The target is a hemerythrin domain-containing protein.

Target sequence: MTMADSRDMVGAHDMFRLHFGALPGLVRGVAPGDTERAAIVSEHAQLLTVLIDGHHGAEDDHVWPKLHARCPDQVQTLVSTMEAQHTQIHGALEELAAGAQRWAASADQAERESLAAVAERLDAALIEHFALEEARVLTLIDAYLTDEEWKASVASSAVKLTPDQSVLAVGMLIDRADESMREILREGAPPEFWEEARPAALRAYRSYAERVYR

Starting minibinder sequence: MKTEELYERLKKNPKYNFFKFAAVVAYLEGTGFEGDISEEEFEEIGEKFDNGTVKELLEIVKEVVKRKR

Computed backbone of the complex, before any changes:
Amino acid sequence: MTMADSRDMVGAHDMFRLHFGALPGLVRGVAPGDTERAAIVSEHAQLLTVLIDGHHGAEDDHVWPKLHARCPDQVQTLVSTMEAQHTQIHGALEELAAGAQRWAASADQAERESLAAVAERLDAALIEHFALEEARVLTLIDAYLTDEEWKASVASSAVKLTPDQSVLAVGMLIDRADESMREILREGAPPEFWEEARPAALRAYRSYAERVYR
Amino acid sequence: MKTEELYERLKKNPKYNFFKFAAVVAYLEGTGFEGDISEEEFEEIGEKFDNGTVKELLEIVKEVVKRKR
Repeated sequence: MTMADSRDMVGAHDMFRLHFGALPGLVRGVAPGDTERAAIVSEHAQLLTVLIDGHHGAEDDHVWPKLHARCPDQVQTLVSTMEAQHTQIHGALEELAAGAQRWAASADQAERESLAAVAERLDAALIEHFALEEARVLTLIDAYLTDEEWKASVASSAVKLTPDQSVLAVGMLIDRADESMREILREGAPPEFWEEARPAALRAYRSYAERVYR
Repeated sequence: MKTEELYERLKKNPKYNFFKFAAVVAYLEGTGFEGDISEEEFEEIGEKFDNGTVKELLEIVKEVVKRKR
């Protein structure tokens, strides 16, 4: 029985930190009335929402119930804190999605500022959540979940992505990964993935990123 | 079938693997492939999707694209 190796979660978090961290500035960078640009940034915000919802949904479905069942009583408050942070973050993501939709319609200045404020609050909540999870929860995952259970969680995080979103998610992950993280991801990926698929995934992401971050 | 149907069928595959799926999509969309994929070709792709490495999977996908030129 091989236990989980949850180090790849840090790679997903690095991707989220980069893109959610940039989102308030992307929103504020759109001139009032520029509905073409607002639509692009709104689409990007919606992609990030789908990705983080998948990430958190996998943990909610596959991780927290097992930690509650298997971990000692003294860590149960930590697991409940993770669940509460997911609820708070989900609420902020709903605000972000609704605000992005309203703002995209007219690129209104007041809607832009309201959306940017939600994006800032969401970014702060994610930074706090990822830091606590990385500091305290990864070791619990590795101790109390099997490798098979962890891989099932990871697989479930991507099930609802469209084909385009799946490629972009892979490209975002690879683009953000430093050399240390790339070795971790290579160990967890299907044989020959890193050598054979990386260039195409990166090209797709970089084309997307040129639209979004320009 | 067109790539849209190929993608739907691969996502419903009980052995769905996210990385293999992303590799197939990235290759086909990157080449701009618009040809028809036969049921026999779908079975060839599916066998490597189920049992092959990413390299083996992309080799059969590339061969299917090459057949259609």

No binder described here has been made or assayed; all structures and binding effects are predictions.

The first step takes the starting design as the template and replaces V with M at position 54, in helix 4. V54 rests against target F193 and forms a backbone hydrogen bond with P191. With methionine present, predicted binding is greatly diminished. The variant cannot be placed reliably on the target, possibly because the longer side chain crowds a close approach between backbones.

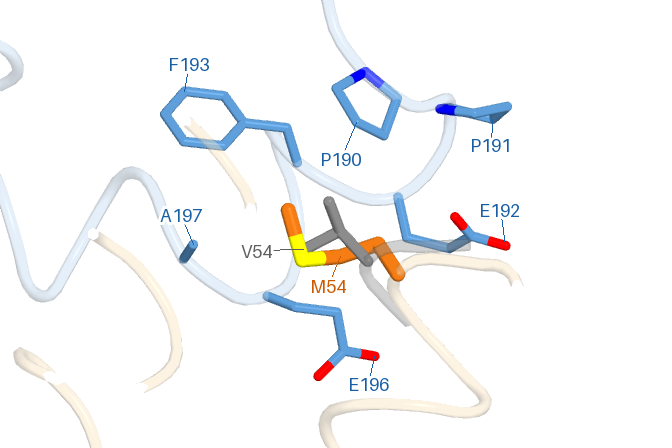
V (gray) to M (orange) at position 54, with target residues including P191, E192 and F193 in blue. Throughout, dashed lines are the polar contacts of just the one model drawn; some don't hold up in repeat predictions, and the text doesn't count them.

The next replacement is T to Q at position 53, a loop site that touches target P191 and hydrogen bonds to E192. The predicted outcome is a loss of affinity. The new contacts are uncertain, but glutamine may be too long to reproduce the hydrogen bond.

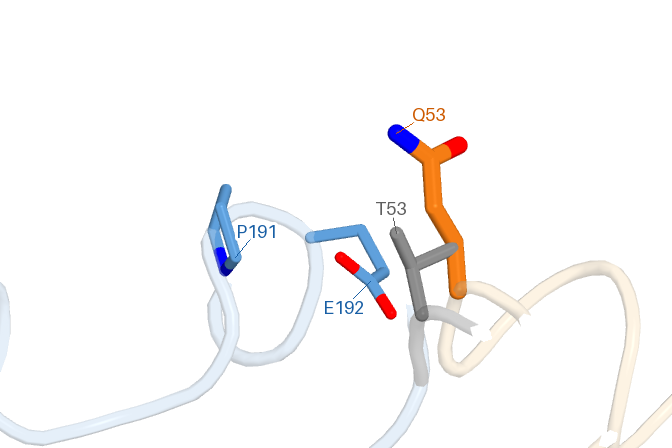
T to Q at position 53, beside target P191 and E192.

In helix 2, F to D at position 19 replaces a ring lying against target P190 and F193. The modelled interaction suffers severely, and no dependable bound structure emerges. A carboxylate is probably costly to bury against these nonpolar residues.

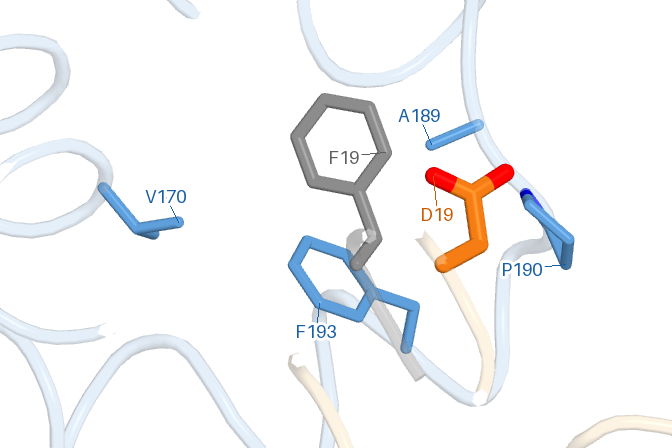
F to D at position 19, near target V170, P190 and F193.

K to I at position 55 alters a helix 4 residue that runs alongside target E192 and E196. Predicted affinity falls sharply. The binding geometry is unresolved, although removing a positive charge from between two glutamates is a plausible cause.

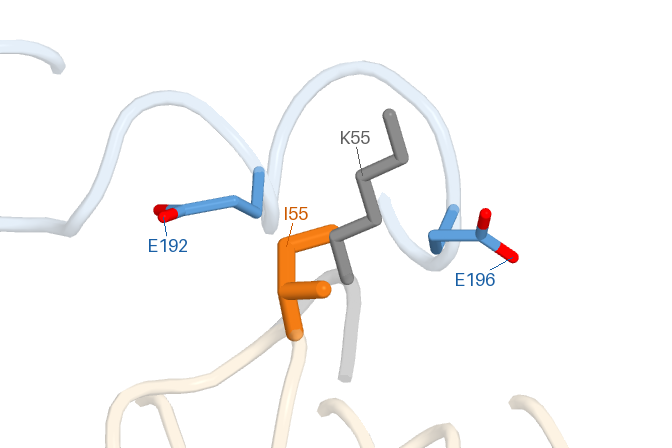
K to I at position 55, with target E192 and E196.

Still on the starting template, F to W at position 19 enlarges the ring facing target P190 and F193. In the presence of tryptophan, binding appears greatly enhanced in the model. W19 keeps both contacts and adds target V170 and A189, while binder V54 now meets target P190. The broader ring likely covers this hydrophobic patch more fully. This variant becomes the template.

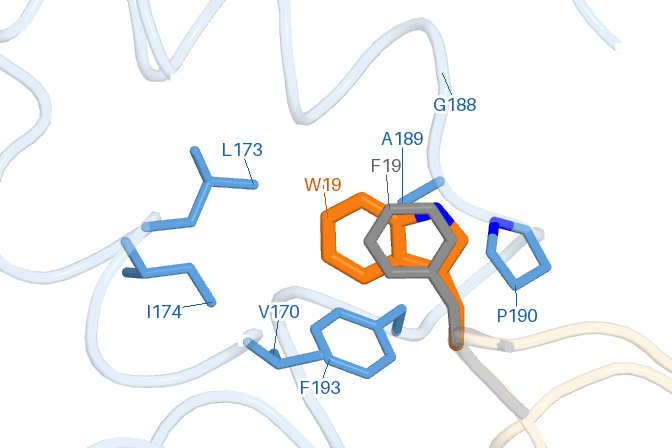
F to W at position 19, among target V170, A189, P190 and F193.

V to L at position 25 lengthens a helix 2 side chain seated on target P163 and V167. The prediction is a large loss of affinity, with no trustworthy placement of the binder. The site may lack room for leucine.

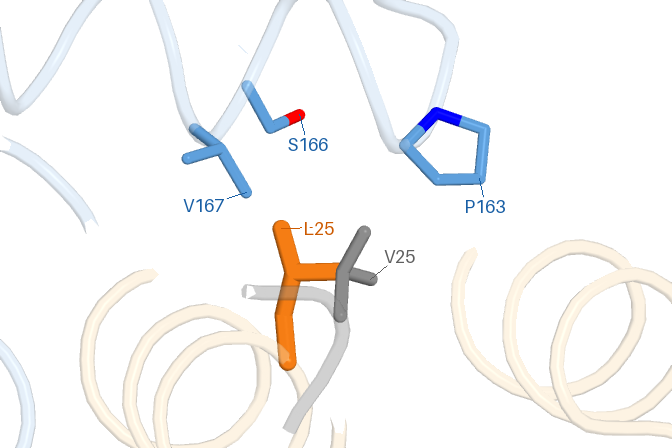
V to L at position 25, near target P163, S166 and V167.

The following step pairs Y to F at position 7, in helix 1, with A to V at position 26, in helix 2. Y7 contacts target P163, and A26 contacts target V167 and A200. The computed interaction suffers heavily, and the new contacts cannot be assigned. Either the missing hydroxyl or the added bulk could be responsible.

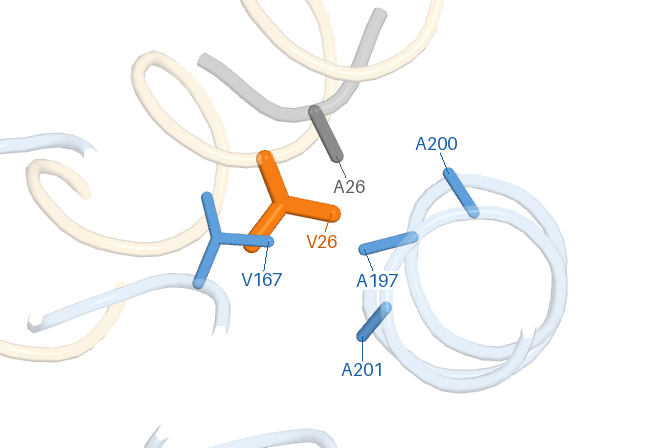
A to V at position 26, facing target V167 and A200.

V to I at position 54 adds a methyl group where the template touches target P190 and F193 and bonds to the P191 backbone. Expected affinity drops steeply. No credible complex results, and the similar response to methionine suggests a tight size limit.

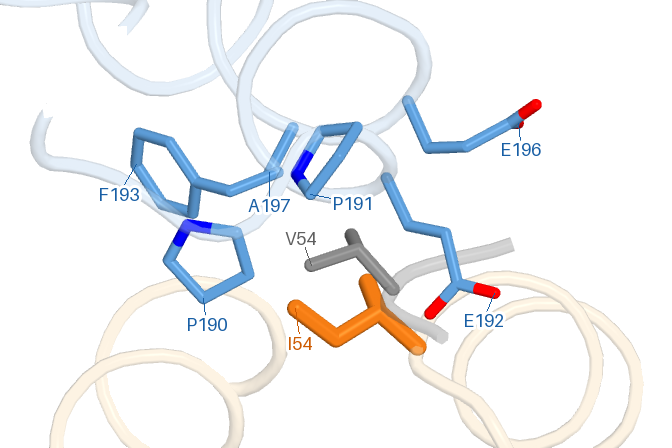
V to I at position 54, beside target P190, P191 and F193.

F to S at position 18 removes a helix 2 ring that contacts target A158, L161, S166 and V170. With serine there, predicted binding is much weaker, and the bound arrangement is uncertain. A small polar residue presumably leaves this mostly nonpolar surface uncovered.

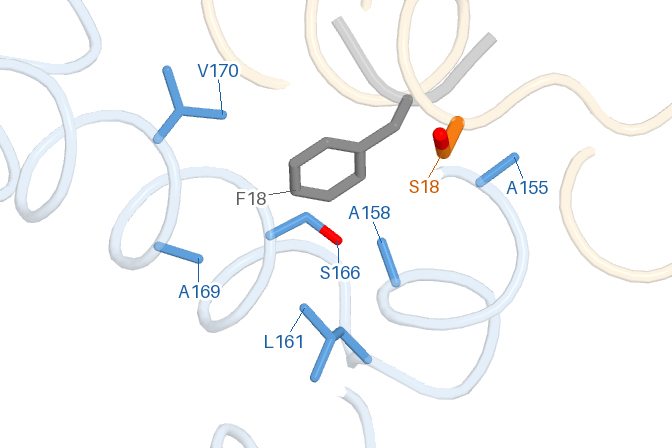
F to S at position 18, with target A158, L161, S166 and V170.

The next step combines W to F at position 19 with G to E at position 30, both in helix 2. W19 touches target V170, A189, P190 and F193, whereas G30 has no stable partner. The predicted outcome is a gain of affinity. E30 forms a salt bridge with target R203, although F19 gives up target A189 and binder V54 loses target P190. The variant differs from the starting design only by E30, so the glutamate accounts for its advantage, probably through the charge pair and perhaps by stabilizing the helix. Both replacements enter the template.

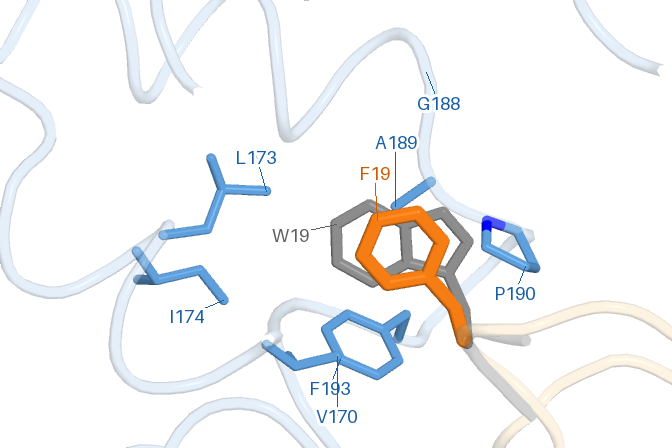
W to F at position 19, among target V170, A189, P190 and F193.

F to I at position 18 exchanges the ring on target A158, L161, S166 and V170 for a branched aliphatic group. The modelled interaction benefits. I18 retains all these partners except L161. Binder Y16 now reaches target A158 and V159, and binder A22 reaches target V167. Unlike serine, isoleucine stays hydrophobic, and its compact shape may let neighbouring residues settle closer. The template now includes I18.

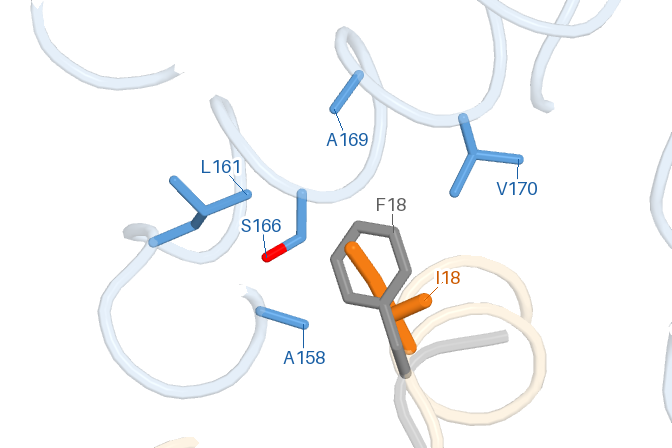
F to I at position 18, near target A158, L161, S166 and V170.

F to M at position 19 is then coupled with A to Y at position 26. F19 lies against target V170, P190 and F193, and A26 against target V167 and A200. Computed affinity falls a long way, leaving no well-defined complex. Tyrosine may overfill the alanine site, or methionine may substitute poorly for a ring; the effects cannot be separated.

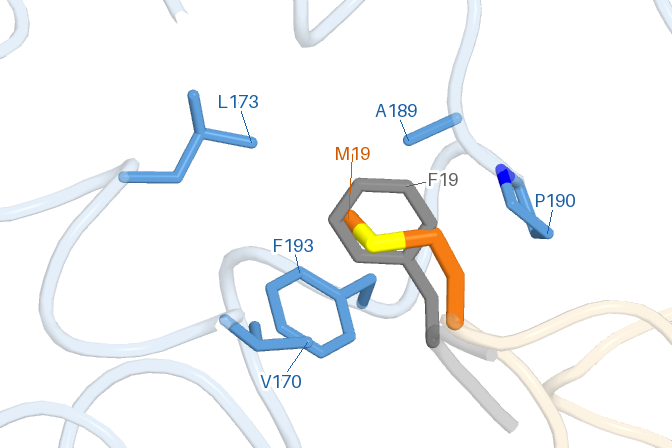
F to M at position 19, with target V170, P190 and F193.

Another helix 2 pair is F to E at position 19 and A to V at position 22. F19 contacts target V170, P190 and F193, while A22 contacts target V167 and V170. With both replacements, modelled binding appears strongly diminished. E19 loses target V170, and V22 adds target S166 and F193. Binder Y16 separates from target A158 and V159, as does binder I18 from target S166. Burying a charge is a likely penalty, and valine may also push the helix outward.

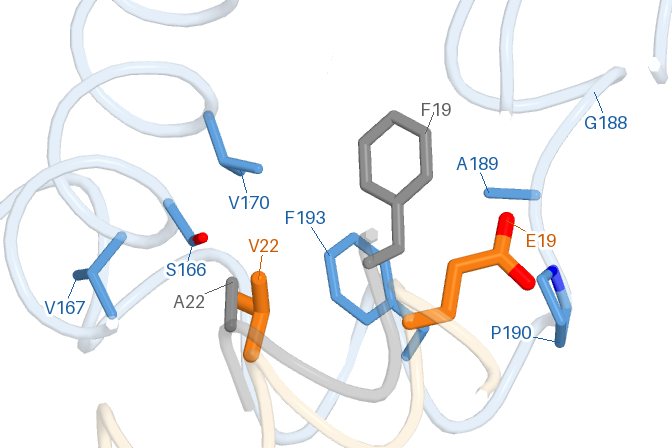
F to E at position 19 and A to V at position 22, near target V167, V170, P190 and F193.

A to L at position 26, facing target V167 and A200, accompanies V to I at position 54, which adjoins target P191, E192 and F193. For this pair, a loss of affinity is predicted. L26 adds target A201, and I54 gains target P190 but loses the backbone bond to P191. Binder K11 also loses its hydrogen bond to target V159, and binder F19 and T53 part from target P190 and P191, respectively. Extra bulk seems to shift the binder, though neither replacement's share is established.

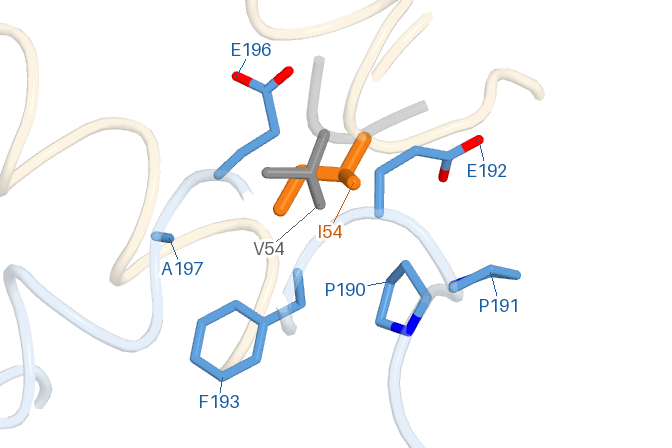
V to I at position 54, alongside target P190, P191, E192 and F193.

F to Y at position 19 is made together with E to D at position 29, also in helix 2. F19 covers target V170, P190 and F193, and E29 sits near the similarly charged target D164. The predicted interaction is essentially unaffected, and the template is kept. Y19 adds target A189, while D29 remains close to target D164. Both the ring packing and the possible repulsion seem to persist.

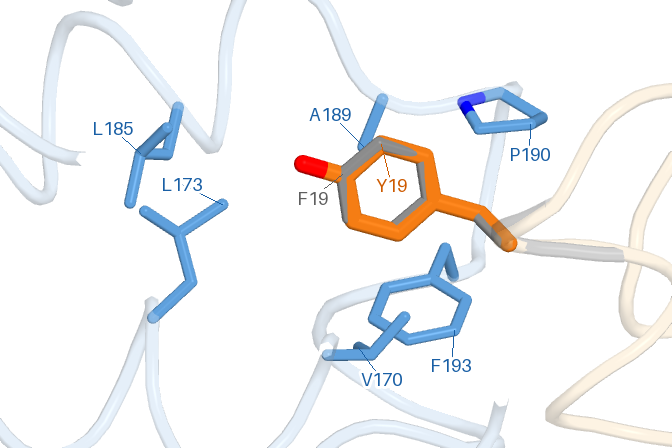
F to Y at position 19, among target V170, A189, P190 and F193.

Y to K at position 16 modifies a loop residue resting on target A158 and V159. Expected affinity falls markedly. K16 only grazes those residues, and binder I18 loses target S166, although binder V54 gains target P190. A flexible, charged chain probably cannot replace the ring's flat packing surface.

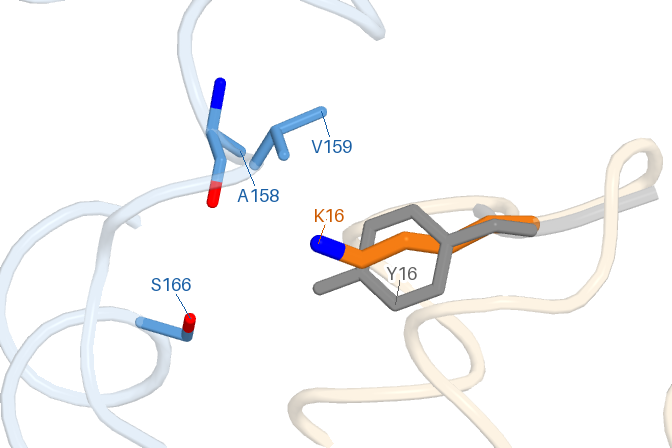
Y to K at position 16, beside target A158, V159 and S166.

Y to V at position 7 shortens the helix 1 residue that contacts target P163. In the presence of valine, predicted binding is diminished. V7 still touches that proline, but binder Y16 loses target A158 and V159, suggesting that Y7 helps position the loop.

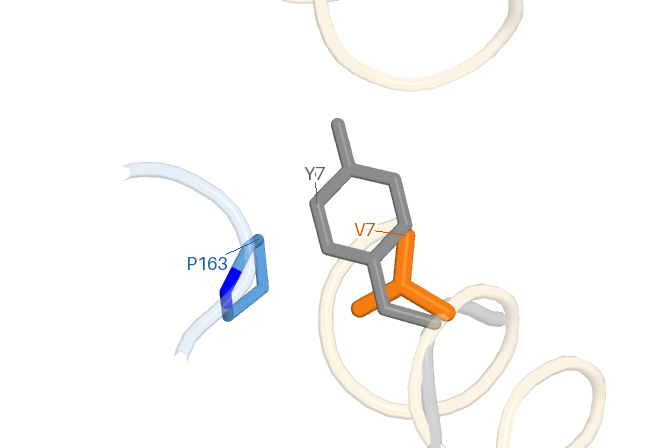
Y to V at position 7, next to target P163.

The best design overall carries F to I at position 18 and G to E at position 30. It is predicted to bind far better than the starting design, with a confidently modelled interface.

Best sequence: MKTEELYERLKKNPKYNIFKFAAVVAYLEETGFEGDISEEEFEEIGEKFDNGTVKELLEIVKEVVKRKR

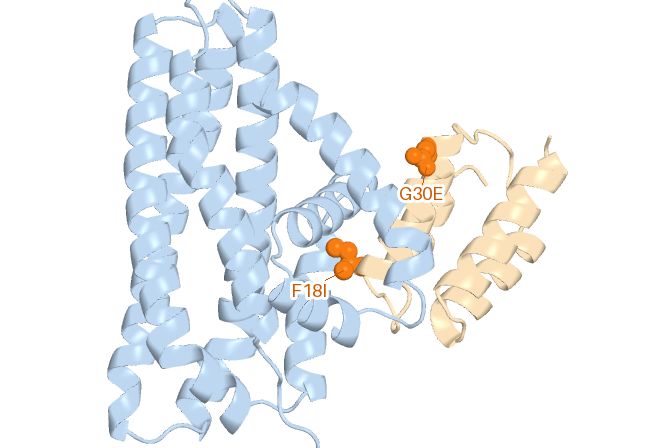
The whole complex, with the target in pale blue, the binder in pale orange and the replaced side chains I18 and E30 as orange spheres.

The predictions favor a closely fitted hydrophobic face on binder helix 2. At position 18, facing target A158 and V170, isoleucine is preferred to phenylalanine, and serine fares poorly. Position 19 suits an aromatic ring against target V170, P190 and F193; tryptophan outperforms phenylalanine in the starting design but is untested alongside E30 or I18. Binder A22, V25 and A26 appear best kept small around target V167, although the evidence for positions 22 and 26 comes from paired replacements.

Around this face, the predictions favor tyrosines at binder positions 7 and 16, and the compact T53 and V54 for hydrogen bonding to target E192 and P191. They also favor complementary charges, with binder E30 opposite target R203 and binder K55 beside target E192 and E196. The replacements to avoid are those that put an acid at position 19, remove the rings at 7 or 16, take the charge from 55, or lengthen the side chains at 25, 53 or 54.